# Nanobody variants against an Alteromonas acetyltransferase-domain protein

The target is a maltose/galactoside acetyltransferase domain-containing protein from Alteromonas.

Target sequence: MSDNALFNDENWQLMTTGQWYQTNSKVLASFRREIKRQCQQFNQAQGERRKLLQRALLPNVEAVIGSHFASDYGFQIKSDGIFTAGEFLTILDGASVKIGVDTIIGDGVVITSVEHHKSPQARLQGWQKASPVIIGNRVTIGNGVTILPGAVIADDGVIKDGEIVGRR

Starting nanobody, numbered sequentially along the chain: QVQLVESGGGLVQAGGSLRLSCAASGFTLSPNAMAWYRQAPGKEREWVAAIIVLIGIPKYADSVKGRFTISRDNAKNTVYLQMNSLKPEDTAVYYCYVVGEGDYWGQGTQVTVSA

Predicted starting complex, target first:
Amino acid sequence: MSDNALFNDENWQLMTTGQWYQTNSKVLASFRREIKRQCQQFNQAQGERRKLLQRALLPNVEAVIGSHFASDYGFQIKSDGIFTAGEFLTILDGASVKIGVDTIIGDGVVITSVEHHKSPQARLQGWQKASPVIIGNRVTIGNGVTILPGAVIADDGVIKDGEIVGRR
Amino acid sequence: QVQLVESGGGLVQAGGSLRLSCAASGFTLSPNAMAWYRQAPGKEREWVAAIIVLIGIPKYADSVKGRFTISRDNAKNTVYLQMNSLKPEDTAVYYCYVVGEGDYWGQGTQVTVSA
């Protein structure tokens, strides 16, 4: 991976070590823009094309994912086997997001590992911090659920529609 | 127009090595991934390896991990499959598959591994 400007970027290194980083850096922003383009391709694809596009977008994931998927980096999402998700899944993977085997995710779910700075000025300047999210095996996540940075959901957990799950 | 040209197949004894090449041309944007698939007689085509272009990460099917290496020459837009420690069950037609704005298959190159 020696030629990839992303891994050498100062803000990438800050982000992946849980420190405050500039999400508006050219390197991070350009990478997320390309991932957005790849999500659009994936969401419109079928058959073998969709499978390989998913491997390109989500190299560390085995999943059945519905339409309108969105992510920031893609490769920081990891699965421990196959999970299923409905439509409009968003995963913001500034830090790692791990999802266990046989977990079922509903429609309109947001899983975010990133948080903005509390100060309005720092937020406008693009300061963010990322904390990993861990979702266990055989978890049931309802529609419209929001999972926040640092959240840990134990195996066999059931998260009801519309719930917001934070760090515990 | 997009073209994929595979080469490097042939007959080799078990334990031997081969290197496949797939030269891709005619793309206006970089592809998302470049991959190798194979199809043995009487079986369905199966994925073997891919390189994720944006981050340069290789991925492998479990059956070939540790024996095969996929790599890419960015300047030539060419993908390679180095196949070591070949087994008779690796015998197949190997296909290059490239996905980006469209998706494209090569013509295939035969690999035959004798016992």
């Amino acid at each position: 991976m020696s030629d990839n400007a992303l891994f050498n970027d100062e803000n990438w290194q800050l982000m992946t070590t849980g420190q405050w980083y500039q999400t508006n850096s050219k390197v991070l922003a350009s990478f997320r823009r390309e991932i957005k383009r790849q999500c659009q391709q994936f969401n419109q694809a079928q058959g073998e094309r969709r499978k390989l596009l998913q491997r390109a977008l989500l190299p560390n994931v085995e999943a059945v994912i519905g339409s309108h998927f969105a992510s920031d980096y893609g490769f920081q999402i990891k699965s421990d086997g196959i999970f299923t998700a409905g439509e409009f899944l968003t995963i913001l993977d500034g830090a790692s997001v791990k999802i266990g085997v046989d977990t079922i995710i509903g429609d309109g779910v947001v899983i975010t590992s990133v948080e903005h700075h509390k100060s309005p000025q720092a937020r406008l300047q693009g300061w963010q911090k990322a904390s990993p999210v861990i979702i266990g095996n055989r978890v049931t996540i309802g529609n419209g659920v929001t999972i926040l940075p640092g959240a840990v959901i134990a195996d066999d957990g059931v998260i009801k529609d519309g719930e917001i799950v934070g760090r515990r | 127009q997009v073209q994929l040209v595979e080469s490097g197949g042939g007959l080799v004894q078990a334990g031997g090595s081969l290197r496949l090449s797939c030269a891709a041309s005619g793309f206006t944007l970089s592809p998302n991934a470049m991959a190798w698939y194979r199809q043995a007689p009487g079986k369905e085509r199966e994925w073997v390896a891919a390189i994720i272009v944006l981050i340069g990460i290789p991925k492998y099917a479990d059956s070939v991990k540790g024996r095969f290496t996929i790599s890419r020459d960015n300047a030539k837009n060419t993908v390679y499959l180095q196949m070591n420690s070949l087994k008779p069950e690796d015998t197949a037609v190997y296909y290059c598959y490239v996905v980006g704005e469209g998706d494209y298959w090569g013509q295939g190159t035969q690999v035959t591994v004798s016992a």

All structures and binding outcomes here are computed, and none has been checked by experiment.

## I to L at position 52

Following the change from I to L at position 52 in CDR2, the binder is predicted to bind more weakly. Either side chain rests against target A56, and binder W105 gains contact with target E48. The contacts do not explain the decline, though isoleucine's branching may fit better here. The starting design remains the baseline.

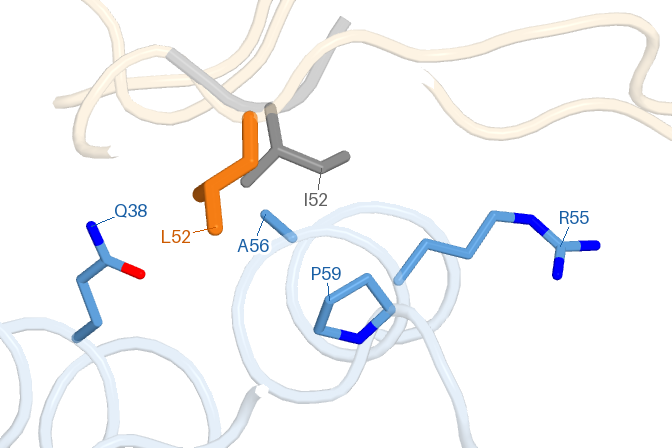
I to L at binder position 52 near target R55, A56 and P59, with the old side chain gray, the new one orange and target residues blue. Each close-up shows one of several predicted models, with close polar atoms joined by dashes; the text follows the consensus of the predictions, so the two can differ.

## G to E at position 100

With G to E at position 100 in CDR3, predicted binding is greatly reduced. In the baseline, the backbone of G100 hydrogen-bonds to target Q41 and R49, but the variant cannot be placed reliably on the target. A side chain may disturb that close approach, so glycine stays.

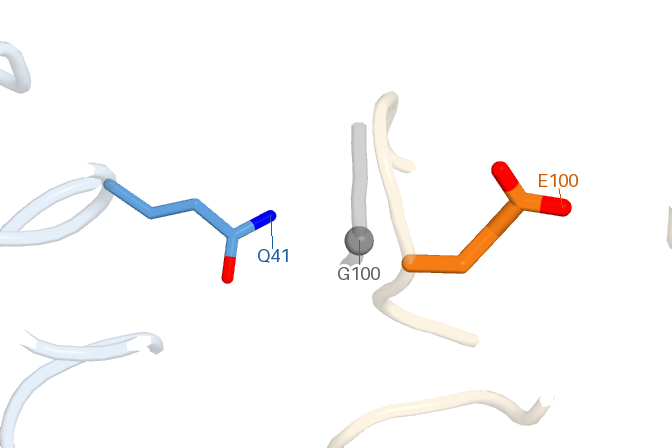
G to E at binder position 100, with target Q41.

## N to L at position 32

Calculations indicate that N to L at position 32 in CDR1 strongly disfavors complex formation. Binder N32 lies against target Q38 and L53 and hydrogen-bonds to Q41. Leucine's side chain cannot make that bond, but with no dependable model of the complex, the cause is uncertain. The change is dropped.

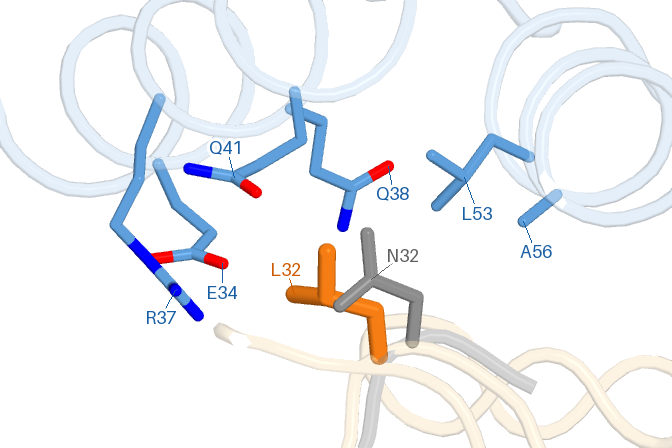
N to L at binder position 32, with target residues including Q38, Q41 and L53.

## G to A at position 100

After G to A at position 100, the binder is expected to bind far more weakly, and its placement becomes uncertain. Even a methyl group seems to interfere where the backbone meets target Q41 and R49. The loop may need a conformation that only glycine adopts easily. The baseline stands.

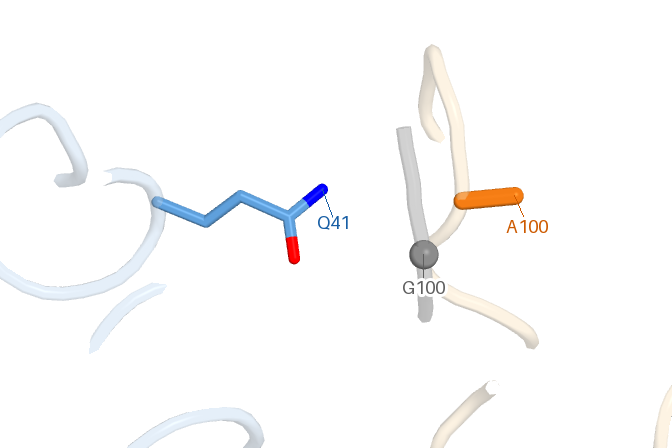
G to A at binder position 100, with target Q41.

## D to S at position 103

Following D to S at position 103 in CDR3, predicted binding is greatly enhanced. Aspartate only grazes target R49, whereas serine settles against it. Binder W105 also gains contact with target E48, while binder L54 loses touch with target I35.

An acid might seem the natural partner for arginine, but D103 forms no salt bridge with it. A smaller, neutral residue probably lets the loop sit closer. This variant becomes the baseline.

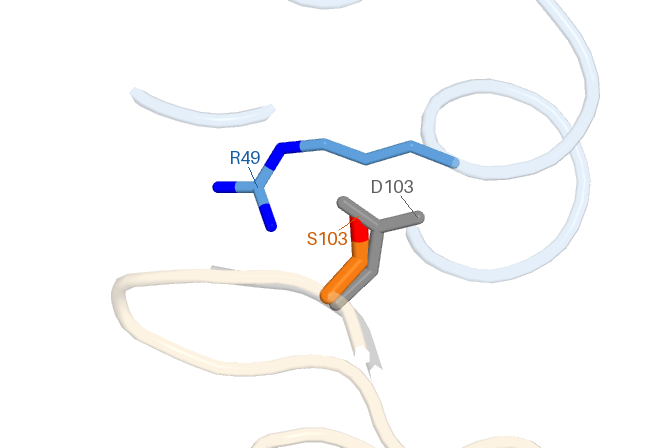
D to S at binder position 103, with target R49.

## A to I at position 50

Calculations indicate that A to I at position 50 in CDR2 strongly disfavors binding. Alanine lies at the fringe of target L52, and isoleucine merely brushes L52 and R55. Binder L54 regains target I35, and binder S103 adds a hydrogen bond to target R49.

However, binder A33 loses target L52, binder Y97 loses target E48, and binder K59 no longer bonds to the backbone of target P59. The added bulk appears to unsettle its neighbors, and alanine is retained.

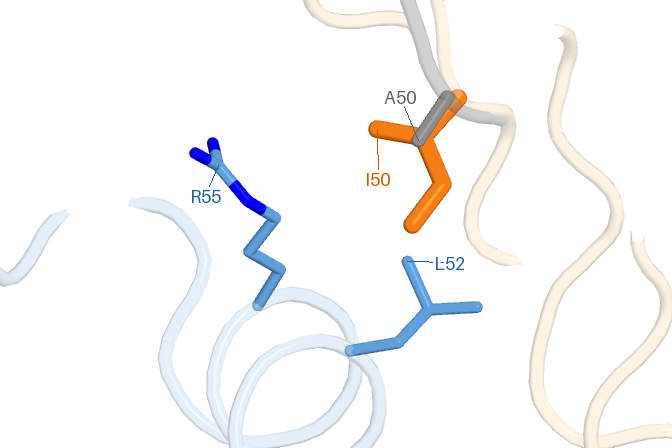
A to I at binder position 50, with target L52 and R55.

## N to F at position 32

With N to F at position 32, the binder is predicted to bind about as strongly as the baseline. Asparagine hydrogen-bonds to target Q41 and touches L53, while the ring spreads across R37, Q38, Q41 and L53. Binder L54 also recovers target I35.

Target Q41, though, loses its hydrogen bonds to binder position 32 and the G100 backbone. Broader packing plausibly offsets the lost polar interactions, and the baseline is unchanged.

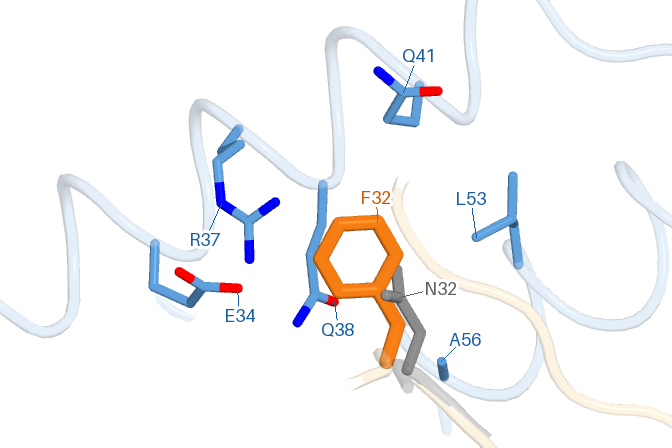
N to F at binder position 32, with target residues including R37, Q38, Q41 and L53.

## G to F at position 102

Following G to F at position 102 in CDR3, modelled binding is sharply reduced. The glycine backbone hydrogen-bonds to target R49, but the variant finds no convincing binding orientation. A large ring may crowd the loop around that arginine, and the change is set aside.

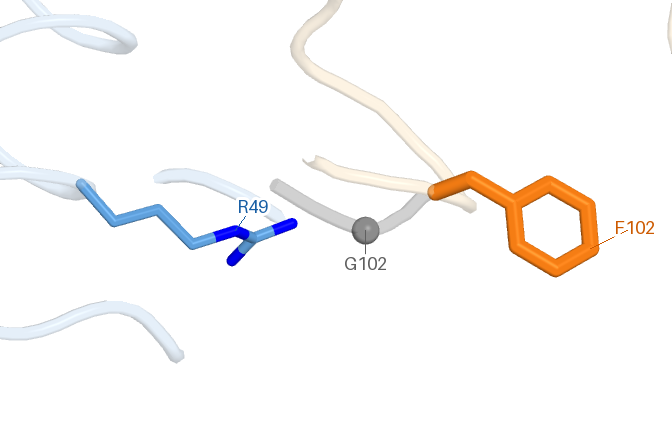
G to F at binder position 102, with target R49.

## L to G at position 54

Calculations indicate that L to G at position 54 in CDR2 strongly disfavors the complex, leaving its arrangement uncertain. Leucine nestles against target F31 and E34, and its backbone hydrogen-bonds to target N4. Glycine removes the hydrophobic side chain and probably loosens the loop as well. Leucine stays.

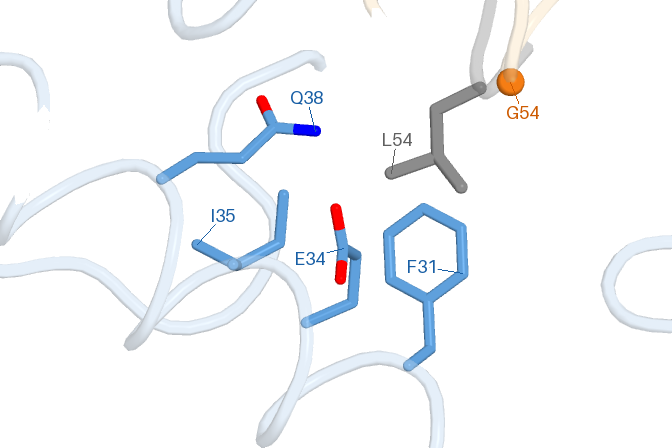
L to G at binder position 54, overlaid on the earlier design's pose, with target F31, E34, I35 and Q38.

## G to W at position 100

After G to W at position 100, the binder is expected to bind much more weakly. No reliable complex emerges to preserve the backbone bonds to target Q41 and R49. Small, acidic and aromatic replacements all fare poorly, which suggests a need for glycine itself. The baseline keeps G100.

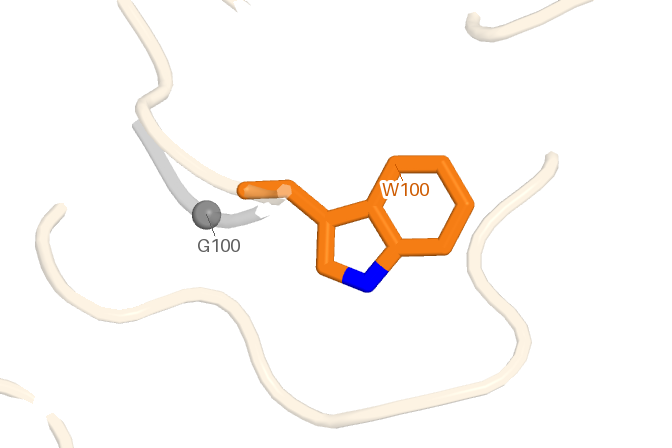
G to W at binder position 100, with no target residue close enough to be drawn.

## E to L at position 101

With E to L at position 101 in CDR3, predicted binding falls steeply, and the binder has no well-defined placement. In the baseline, E101 engages target R49 only through its backbone, so the contacts give no direct explanation.

In the starting design, however, its side chain forms a salt bridge with target R37 and a hydrogen bond with Q41. These polar, positively charged surroundings may suit glutamate better than leucine. E101 is kept.

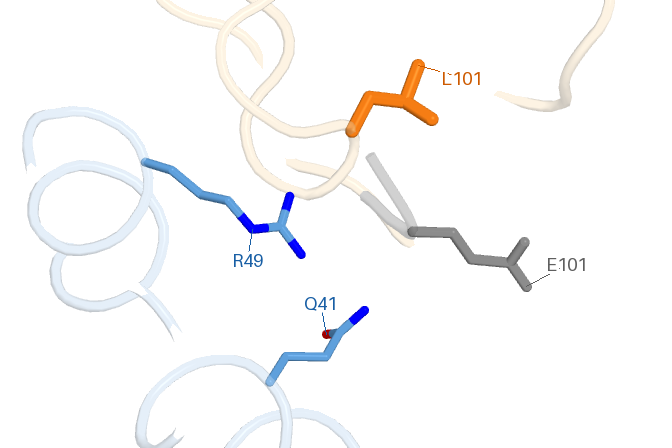
E to L at binder position 101, overlaid on the earlier design's pose, with target Q41 and R49.

## N to H at position 32

Calculations indicate that N to H at position 32 strongly disfavors binding. Asparagine's contacts with target Q41 and L53 give way to an uncertain complex. Histidine can hydrogen-bond and is aromatic like the tolerated phenylalanine, so neither property alone seems sufficient. The baseline holds.

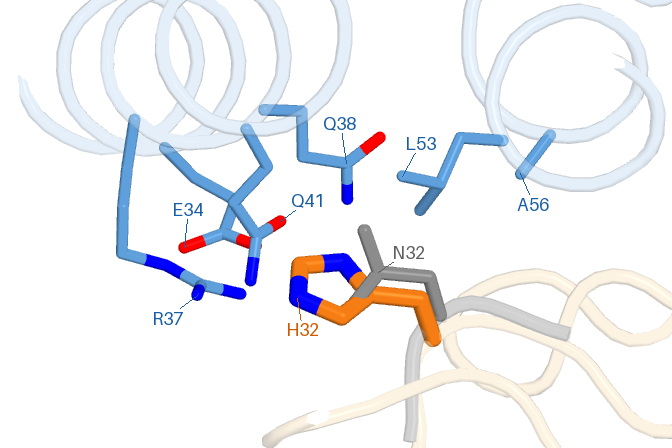
N to H at binder position 32, overlaid on the earlier design's pose, with target residues including Q38, Q41 and L53.

## Y to N at position 97

Following Y to N at position 97, at the base of CDR3, the binder is predicted to bind far more weakly. Tyrosine lies against target E48 and L52 and hydrogen-bonds to the backbone of R49. The variant cannot be positioned with confidence, probably because asparagine lacks the ring's surface and reach. Tyrosine remains.

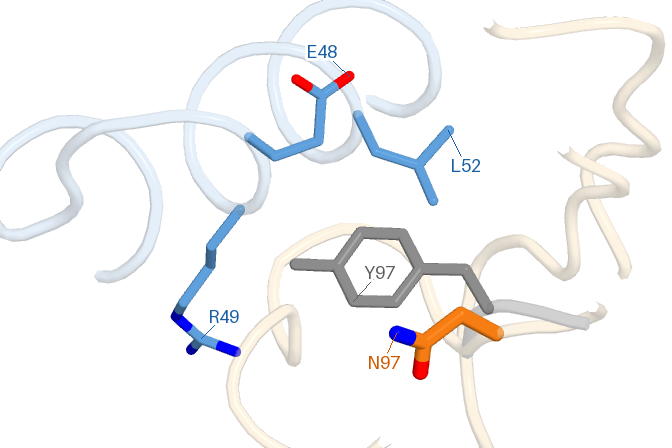
Y to N at binder position 97, overlaid on the earlier design's pose, with target E48, R49 and L52.

## I to L at position 57

With I to L at position 57 in CDR2, predicted binding is enhanced. Isoleucine has no consistent contact with the target, whereas leucine meets target M1 and P59. Branching one carbon farther from the backbone seems to bring its tip within reach of these nonpolar side chains. The variant, which also carries S103, becomes the baseline.

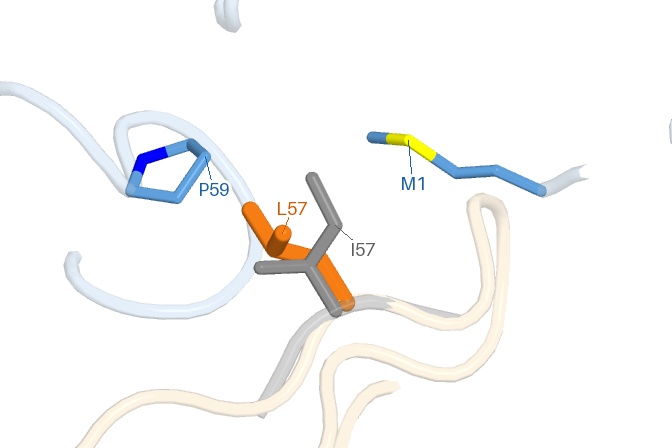
I to L at binder position 57, with target M1 and P59.

## Y to D at position 97

Calculations indicate that Y to D at position 97 strongly disfavors complex formation, and no trustworthy arrangement is found. The baseline tyrosine covers target E48, R49 and L52 and bonds to the R49 backbone. Because neutral asparagine also fares badly, loss of the ring is a likelier common cause than charge. The change is discarded.

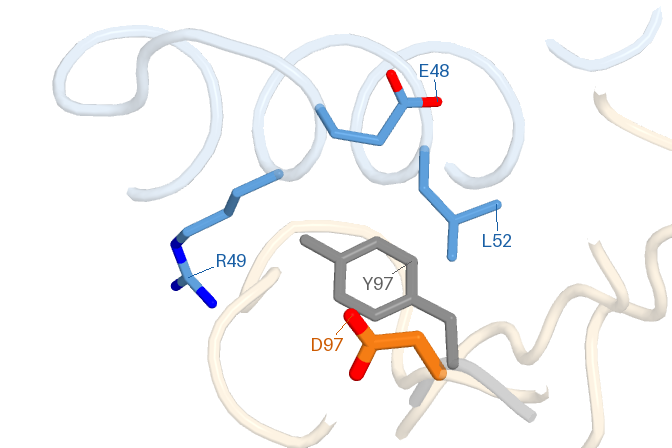
Y to D at binder position 97, overlaid on the earlier design's pose, with target E48, R49 and L52.

## G to D at position 100

After G to D at position 100, the binder is expected to bind much more weakly. Its backbone bonds to target Q41 and R49 nevertheless survive. Binder N32 and S103 even add hydrogen bonds to target R37 and R49, respectively, although binder Y97 no longer leans on R49.

These contacts do not account for so large a decline. Strain from replacing glycine would fit every variant at this position, and G100 stays.

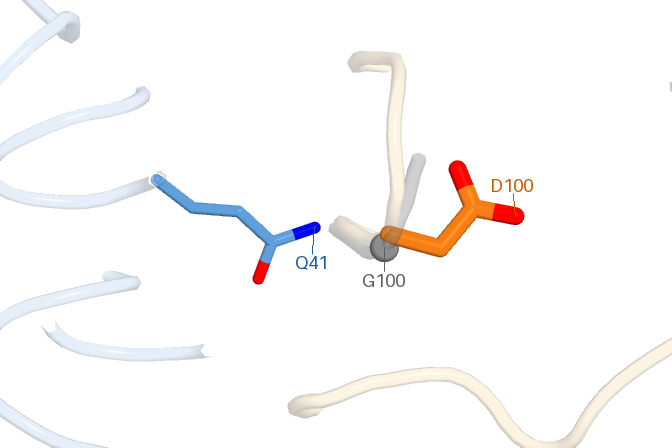
G to D at binder position 100, with target Q41.

## I to E at position 52

Following I to E at position 52, computed binding is greatly reduced, and the binder's orientation is unresolved. Isoleucine now sits against target A56 and P59, a nonpolar patch with little to offer a carboxylate. Together with the milder decline for leucine, this suggests that both hydrophobicity and shape matter. The baseline retains I52.

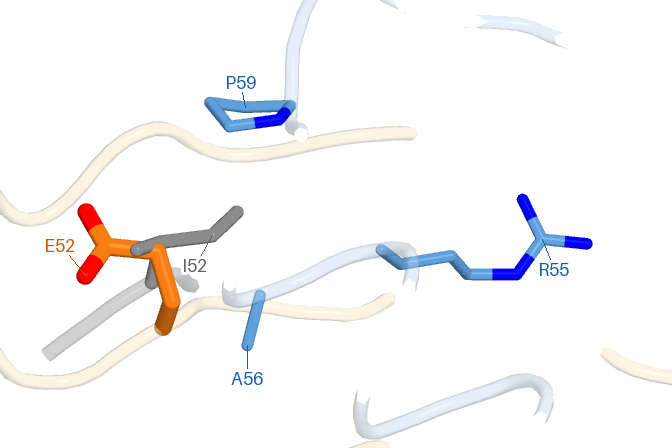
I to E at binder position 52, with target R55, A56 and P59.

## N to W at position 32

Calculations indicate that N to W at position 32 is roughly neutral toward complex formation. Asparagine touches target Q38 and L53 and bonds to Q41. Tryptophan covers target R37, Q38, Q41 and L53 and hydrogen-bonds to E34 instead, while binder G100 loses its bond to Q41. As with phenylalanine, wider coverage seems only to balance the losses, so N32 stays.

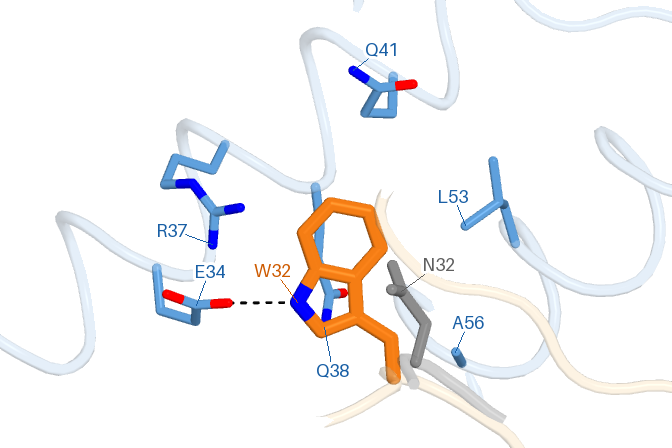
N to W at binder position 32, with target E34, R37, Q38, Q41 and L53.

## The final design

The best design combines D to S at position 103 with I to L at position 57. It has a confidently modelled interface and is predicted to bind far better than the starting design.

Final sequence: QVQLVESGGGLVQAGGSLRLSCAASGFTLSPNAMAWYRQAPGKEREWVAAIIVLIGLPKYADSVKGRFTISRDNAKNTVYLQMNSLKPEDTAVYYCYVVGEGSYWGQGTQVTVSA

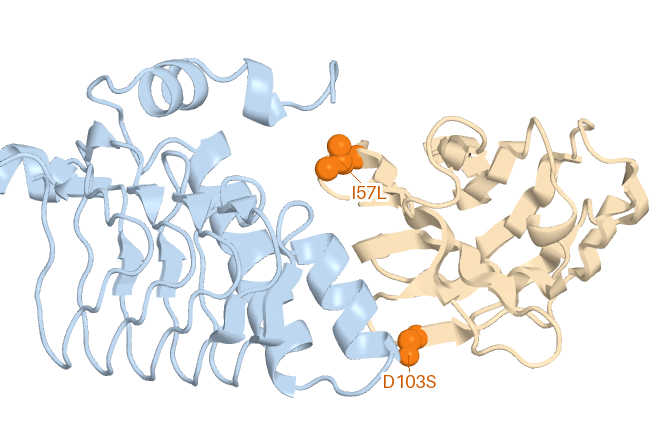
The whole final complex, with the target pale blue, the binder pale orange and the side chains that differ from the start as orange spheres.

## What this target wants from a binder

The predictions favor a CDR3 that fits closely around target R49, with backbone hydrogen bonds from binder G100, E101 and G102 and a small, neutral serine at 103. Binder Y97 supplies a ring across target E48, R49 and L52. Binder A33, A35, Y37, W47, V99 and W105 also meet this helix, though their importance is untested.

In CDR2, the predictions favor well-shaped hydrophobic side chains: I52 against target A56 and P59, L54 against target F31 and E34, and L57 against target M1 and P59. Binder position 32 accepts asparagine, phenylalanine or tryptophan, but not leucine or histidine.

The changes to avoid, by these predictions, are replacing G100, adding bulk at binder positions 50 or 102, shortening Y97 or L54, putting a charge at 52, and making 101 hydrophobic. Extra contacts alone do not ensure better predicted binding, especially when they displace existing ones.